# Shaping an antibody Fv against a bacterial diguanylate cyclase

An isoleucine in a loop, just ahead of the GGEEF motif, marked the site studied here on a bacterial diguanylate cyclase. Enzymes of this family make the signalling molecule cyclic di-GMP. All structures and effects on binding came from computation, and none was measured.

Target sequence: MEQSRRSGIPMTLLALDLDWFKSINDSLGHQAGDAALRGVADILRARIRRSDRAFRIGGEEFLTFLYGADAERGRQIAEDLRNAVASKPLVPGRPITVSIGVAAYSGDQNWEQWLNRCDQNLYGAKAAGRNAVVG

Starting Fv: VH: QVQLKESGPGLVAPSQSLSITCTVSGFDLEYRSINWVRQPPEKGLEWLGMIDDEGFSFYNSALKSRLSITKDNSKSQVFLKMNSLQTDDTARYYCAMTALGGILRYWGQGTLVTVSA VL: NIMMTQSPSSLAVSAGEKVTMSCKSSQSVTDPFEGLNYLAWYQQKPGQSPKLLIYWASTRKSGVPDRFTGSGSGTDFTLTINSVQTEDLAVYYCHQTLSGSTFGGGTKLEIK

Computed backbone of the complex, before any changes:
């Protein structure tokens, strides 16, 4: 990612993790797990703008950069994403949820410090009972 | 501070089983994945397996029949068991915490296990 | 299973020289969704645990000197040290995590 965020334009990072993903695969098979991943990816693509970037960074993990979003906007987008995943029938008969960590770029010395704050907020969302946004 | 420490038997006879404990602090195992990696003397790193935050274990296919990885979240401990030891299982055994994207960010110092008659 | 092959297995250079080492995978380690490369480089100095240097093929971990550069995609990856320092004496391992987890055999760097 370029260093355009140094121009004072707000940036917010979202880390998303599908809740209980192994359980989906074990109870409903790998095709159901793949459908859940595709469904979350589609919801994510539909919600973000062309200037934003989303990456699948693990088997059930996504990382999203929101260009021009401050902390309040970033949290609202994350909550919209959480609700959309929870309410959409991505896998018939099985509710799918995500946990989301949110971190607006703020006083971080580098990318890794920013990423670590976002990761800790994701950890906090899982600790709060999953299907939650922290940050 | 995130810390991992391996504790093992040191010396083990061939055909016996190896048991190593990884004790962690600075994070909760309920929300993080732990990997096991070994390194024979003067040789490279070999991934053994992992246990994820939900308690599911995955193994190196070449060693799967001899390995068991389990954990006790309340004790902050991860356990590696390896059966049917041979002398070529002599190695330093590490545990490591997975960061985003499968990165092994924090490593223990490793514990040496020697398999000798 | 994805096999990882590193070359050369060892090399020796003088301080200040440029070093390039290769890591090749038997299958692509690029994520088909957004093209991230699930490839990391670790440095292991004598008597120490491995340390992360580079992740996602080209992203330096915080605190890693600029002389370390990772590049490549798909199946072919390179670690470059632009001006080798004496403290860079180590074995360097590549590591893929797209499908399972596999380390390369390592490249041992010695300083003449």
């Amino acid at each position: 990612m370029e260093q355009s965020r140094r121009s004072g334009i707000p940036m917010t990072l979202l880390a998303l993790d599908l809740d209980w993903f192994k359980s989906i695969n074990d109870s409903l098979g790998h095709q159901a797990g793949d459908a859940a991943l595709r469904g979350v990816a589609d919801i994510l693509r539909a919600r973000i703008r062309r200037s934003d970037r989303a990456f699948r960074i693990g088997g059930e993990e996504f990382l999203t950069f929101l260009y021009g979003a401050d902390a309040e906007r970033g949290r609202q987008i994350a909550e919209d994403l959480r609700n959309a995943v929870a309410s959409k029938p991505l896998v018939p008969g099985r509710p799918i949820t995500v946990s989301i960590g949110v971190a607006a770029y703020s006083g971080d010395q580098n990318w890794e410090q920013w990423l670590n704050r976002c990761d800790q907020n994701l950890y906090g969302a899982k600790a709060a009972g999953r299907n939650a946004v922290v940050g | 501070q995130v810390q991992l420490k391996e504790s093992g038997p040191g010396l083990v006879a061939p055909s016996q089983s190896l048991s190593i404990t990884c004790t962690v602090s600075g994070f909760d195992l309920e929300y993080r994945s732990i990997n096991w990696v070994r390194q024979p003397p003067e040789k490279g790193l070999e991934w053994l397996g992992m246990i994820d935050d939900e308690g599911f274990s995955f193994y190196n296919s070449a060693l799967k029949s001899r390995l068991s990885i389990t954990k006790d979240n309340s004790k902050s401990q991860v356990f590696l068991k390896m059966n049917s030891l041979q002398t070529d299982d002599t190695a330093r055994y590490y545990c490591a915490m997975t960061a985003l994207g499968g990165i092994l960010r924090y490593w223990g110092q490793g514990t040496l296990v020697t398999v000798s008659a | 299973n994805i096999m990882m092959t590193q070359s050369p297995s060892s090399l020796a250079v003088s301080a200040g020289e440029k070093v390039t080492m290769s890591c090749k995978s038997s299958q692509s380690v690029t994520d088909p969704f957004e093209g991230l490369n699930y490839l990391a480089w670790y440095q292991q100095k004598p008597g120490q645990s491995p340390k992360l240097l580079i992740y996602w093929a080209s992203t330096r971990k915080s605190g890693v000197p600029d002389r370390f550069t990772g590049s490549g995609s798909g199946t072919d990856f390179t670690l470059t040290i632009n001006s080798v320092q004496t403290e860079d004496l180590a074995v360097y391992y590549c590591h893929q995590t797209l499908s399972g987890s596999t380390f390369g055999g390592g490249t041992k760097l010695e300083i003449k």

Binder residues carry H: for the heavy chain or L: for the light chain, while target residues have no prefix. Numbering runs sequentially along each chain rather than following an antibody scheme. Each variant was built on, and compared with, the best design up to that point, called the template.

## 1. Position L:38

The first replacement was Y to L at position L:38, in CDR-L1. The starting design could not be placed reliably on the target, so the tyrosine had no assignable contacts.

The variant came out far ahead in the prediction and became the template. Its leucine rested against I57, the loop isoleucine. A compact aliphatic side chain probably suited this nonpolar neighbour better than a longer aromatic one with a hydroxyl.

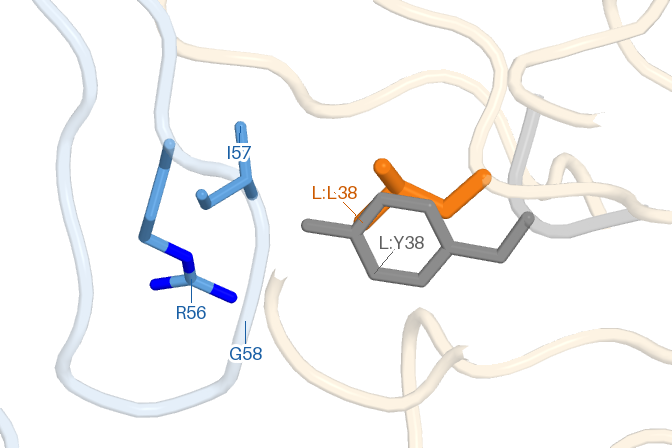
Y to L at position L:38 beside R56, I57 and G58, with the old side chain in gray, the new one in orange and target residues in blue. Only one of the repeated predictions is pictured each time, with dashes for its possible hydrogen bonds; the text counts only contacts that most of the models share.

## 2. Position H:99

In CDR-H3, the replacement was A to K at position H:99. The alanine had made no consistent contact with the target.

Predicted affinity increased, and the lysine was carried forward. It formed a hydrogen bond to N116 and a salt bridge with D119, while H:R105 gave up its own hydrogen bond to N116. The long, positive side chain apparently reached a polar helix face that alanine could not.

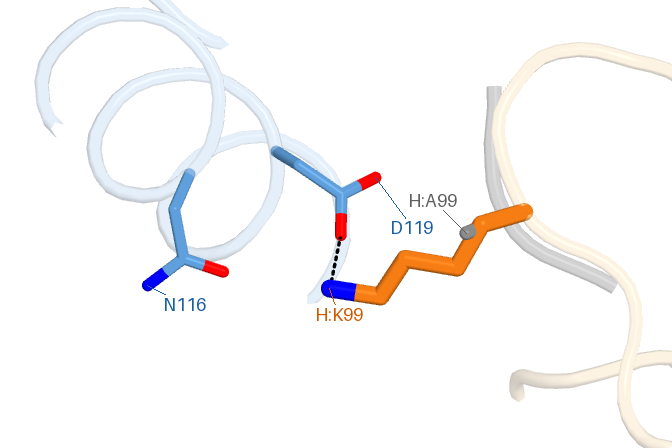
A to K at position H:99, with N116 and D119.

## 3. Position H:102

The same loop next received G to P at position H:102, where glycine had only grazed I57.

This replacement was predicted to stabilize the complex and joined the template. Proline merely brushed I57, G58 and E61, but H:L100 gained packing against A15 and D119, and H:K99 against D119. Since proline restricts the backbone, it may have held the loop in a shape that seated its neighbours better.

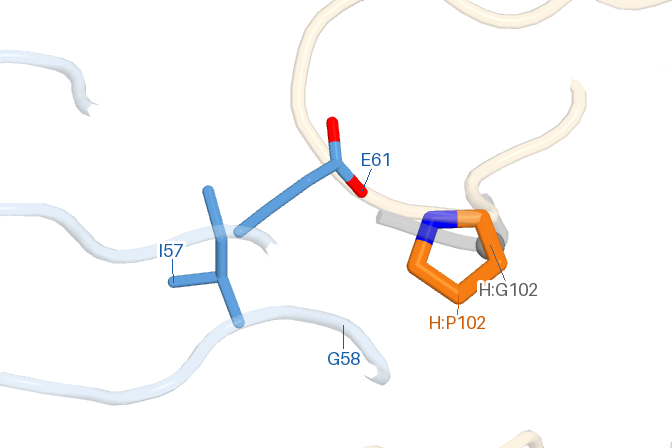
G to P at position H:102, with I57, G58 and E61.

## 4. Position H:54

This variant carried E to G at position H:54, in CDR-H2. The glutamate had lain against W20, hydrogen-bonded to its backbone and formed a salt bridge with R130.

Predicted affinity was essentially unchanged, so the template stayed. Glycine kept only a faint touch on W20. The contacts did not explain why so much could be lost at so little cost.

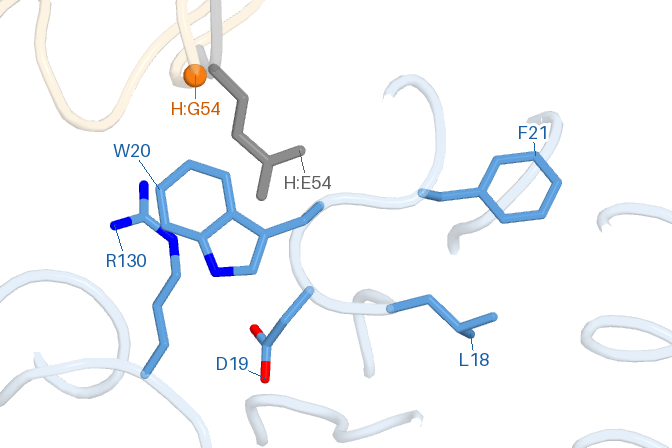
E to G at position H:54, with D19, W20, F21 and R130.

## 5. Position L:31

The aspartate in CDR-L1 had leaned on R56 and formed a salt bridge with it. It underwent D to S at position L:31.

The variant came out level in the prediction and was not adopted. Serine hydrogen-bonded to the backbone of R56, so one polar contact may have compensated for another.

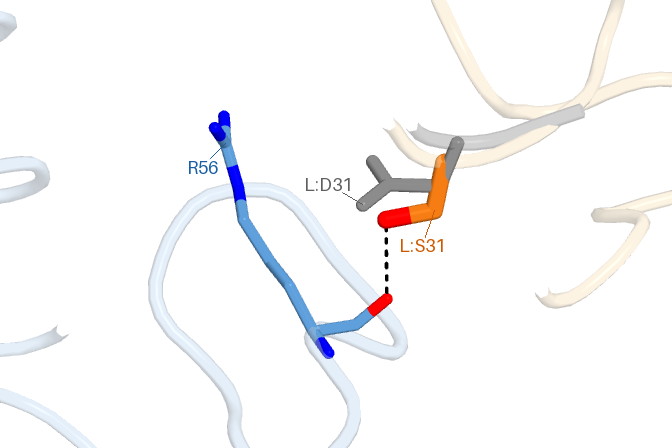
D to S at position L:31, with R56.

## 6. Position L:59

In CDR-L2, the replacement was T to S at position L:59. Threonine had made only glancing contact with W111.

The result was neither a better nor a poorer predicted binder, and threonine remained. Serine skimmed W111 in the same way, suggesting that the missing methyl group had contributed little.

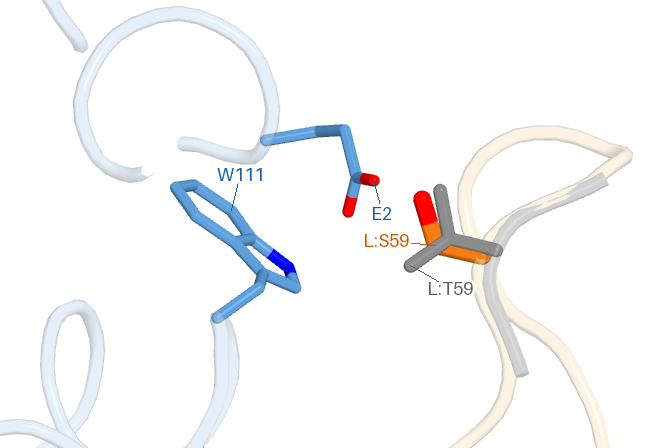
T to S at position L:59, with E2 and W111.

## 7. Position H:32

CDR-H1 received R to W at position H:32. The arginine had formed a salt bridge with D119, hydrogen-bonded to Q120 and lain against Y123.

The replacement was predicted to destabilize the complex severely and was discarded. The Fv no longer had a dependable position on the target. A rigid, neutral ring presumably could not reproduce arginine's combination of charge, reach and hydrogen bonding.

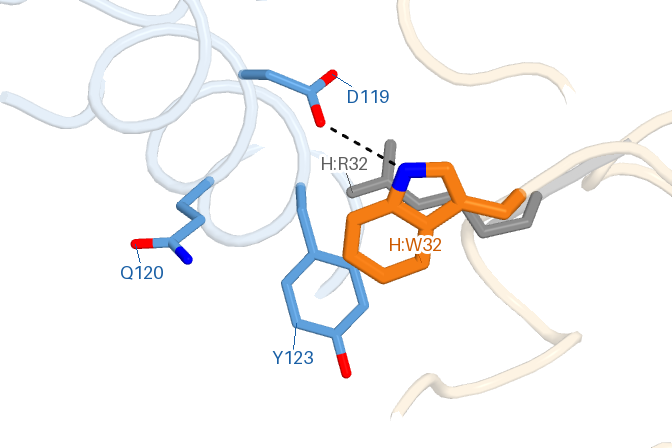
R to W at position H:32, with D119, Q120 and Y123.

## 8. Position H:100

The next replacement was L to K at position H:100, in CDR-H3. Leucine had nestled among A15, I57, L115 and D119.

Predicted affinity decreased sharply, and leucine was retained. Lysine still met A15 and I57, reached L63 and L122, and formed salt bridges with D17 and E61. However, it left L115 and D119, and H:K99 lost its packing against D119. The new ion pairs probably did not repay the cost of placing a charge in largely nonpolar surroundings and disturbing leucine's fit.

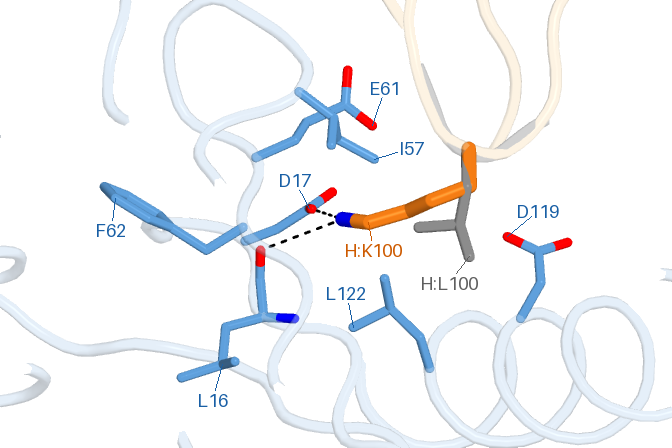
L to K at position H:100, with D17, I57, E61, D119 and L122.

## 9. Position H:32

This variant made the replacement R to K at position H:32, where arginine had engaged D119, Q120 and Y123.

It was a much poorer predicted binder, so arginine stayed. Lysine preserved the salt bridge with D119 but lost the other two contacts. Elsewhere, H:D28 settled against Y123 and H:L100 parted from A15. Positive charge alone seemed insufficient: arginine's flat guanidinium group can donate several hydrogen bonds while lying against a ring.

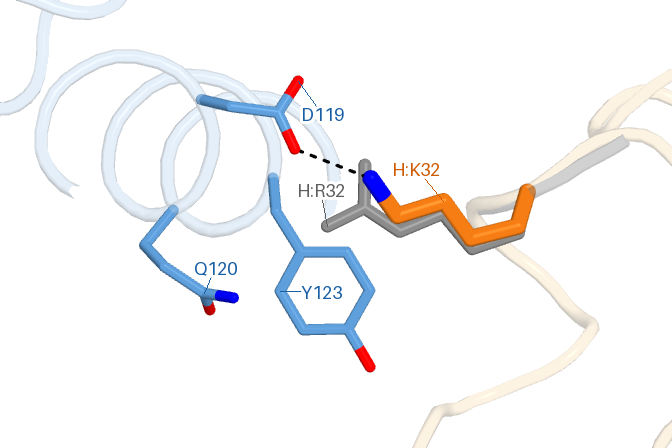
R to K at position H:32, with D119, Q120 and Y123.

## 10. Position L:34

In CDR-L1, the replacement was E to D at position L:34. Glutamate had formed a salt bridge with R45 and rested on A54 and F55.

The prediction showed no clear difference, and the template was kept. The shorter aspartate lost R45 and A54, stayed against F55 and hydrogen-bonded to the backbone of R56. That new bond may have offset the losses.

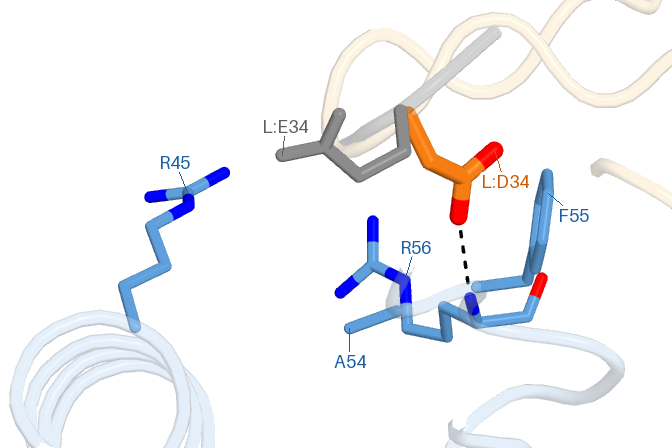
E to D at position L:34, with R45, A54, F55 and R56.

## 11. Position H:99

The next variant carried K to L at position H:99. In the template, lysine hydrogen-bonded to N116 and lay along D119.

This variant came out behind in the prediction and was set aside. Leucine scarcely reached D119, and neighbouring H:L100 lost its packing against A15, I57 and D119. As with alanine, a nonpolar side chain could not bond to this helix face, and losing that anchor may have loosened the loop.

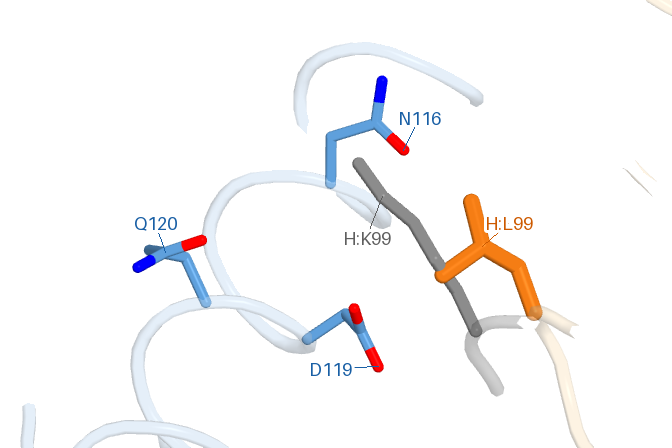
K to L at position H:99, with N116, D119 and Q120.

## 12. Position H:100

Here the replacement was L to F at position H:100, whose leucine had contacted A15, I57, L115 and D119.

The complex was predicted to be destabilized, and the template stood. Phenylalanine lay against L115, N116 and D119 but lost A15 and I57, while H:R32 lost its hydrogen bond to Q120. Taken with the lysine variant, this suggested that the site selected for leucine's shape as well as its nonpolar character.

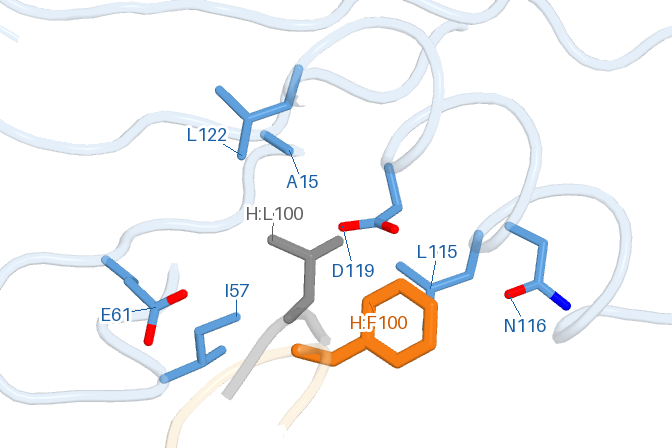
L to F at position H:100, with A15, I57, L115, N116 and D119.

## 13. Position L:36

CDR-L1 received L to G at position L:36. The leucine had sat against F55 and I57.

Predicted affinity decreased, so leucine was kept. Glycine hardly reached F55, and L:F33 lost its backbone hydrogen bond to R45. Removing the side chain likely uncovered a hydrophobic patch and made the loop more mobile.

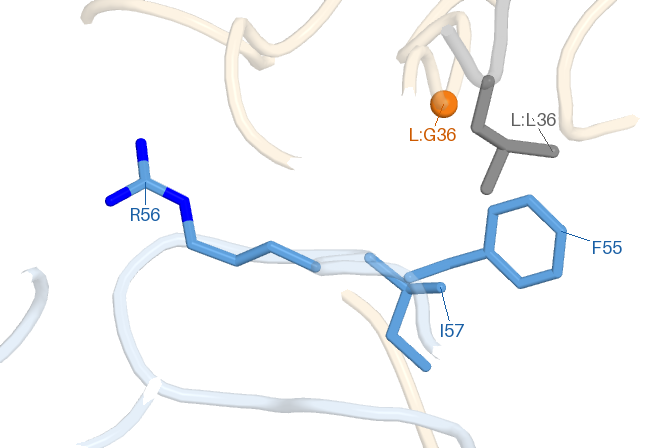
L to G at position L:36, with F55, R56 and I57.

## 14. Position H:32

The replacement was R to D at position H:32, again removing the arginine that met D119, Q120 and Y123.

The variant fell far behind in the prediction and was dropped. No trustworthy binding arrangement emerged. Aspartate was probably too short for arginine's contacts and would also have brought a negative charge toward D119.

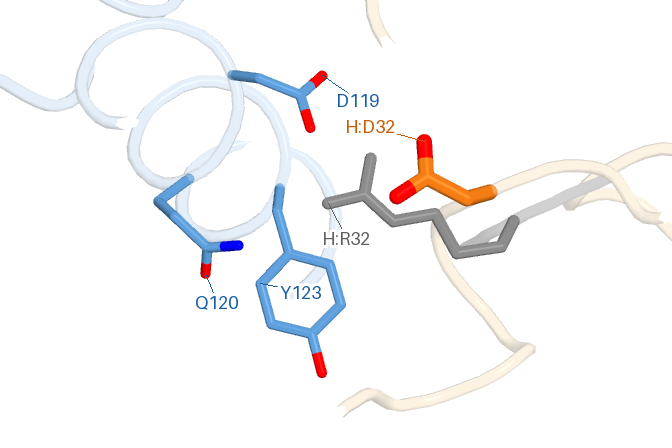
R to D at position H:32, with D119, Q120 and Y123.

## The resulting design

The best design was variant 3, which combined Y to L at position L:38, A to K at position H:99 and G to P at position H:102. It was a far better predicted binder than the start, with a confidently modelled interface.

Final Fv: VH: QVQLKESGPGLVAPSQSLSITCTVSGFDLEYRSINWVRQPPEKGLEWLGMIDDEGFSFYNSALKSRLSITKDNSKSQVFLKMNSLQTDDTARYYCAMTKLGPILRYWGQGTLVTVSA VL: NIMMTQSPSSLAVSAGEKVTMSCKSSQSVTDPFEGLNLLAWYQQKPGQSPKLLIYWASTRKSGVPDRFTGSGSGTDFTLTINSVQTEDLAVYYCHQTLSGSTFGGGTKLEIK

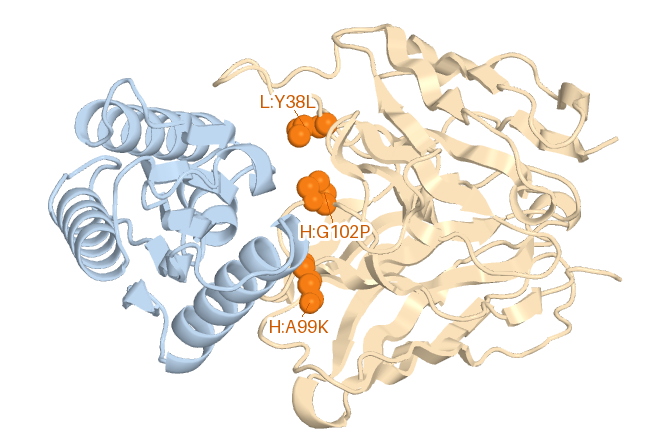
The whole final complex, with the target in pale blue, the binder in pale orange and side chains that differ from the start as orange spheres.

## What the target wanted from a binder

Around I57, the predictions favored leucines at L:36, L:38 and H:100, with proline at H:102 probably steadying CDR-H3. Along the helix bearing N116, D119, Q120 and Y123, they favored long, positive side chains: lysine at H:99 and specifically arginine at H:32.

Positions H:54, L:31, L:34 and L:59 each tolerated the one smaller residue tried. Other modelled contacts went untested, including L:F33 against the patch around F55 and F62, and L:W56 against I57, L63 and W111.

The predictions argued against tyrosine at L:38, glycine at L:36, a nonpolar residue at H:99, lysine or phenylalanine at H:100, and giving up the arginine at H:32, even for another positive charge.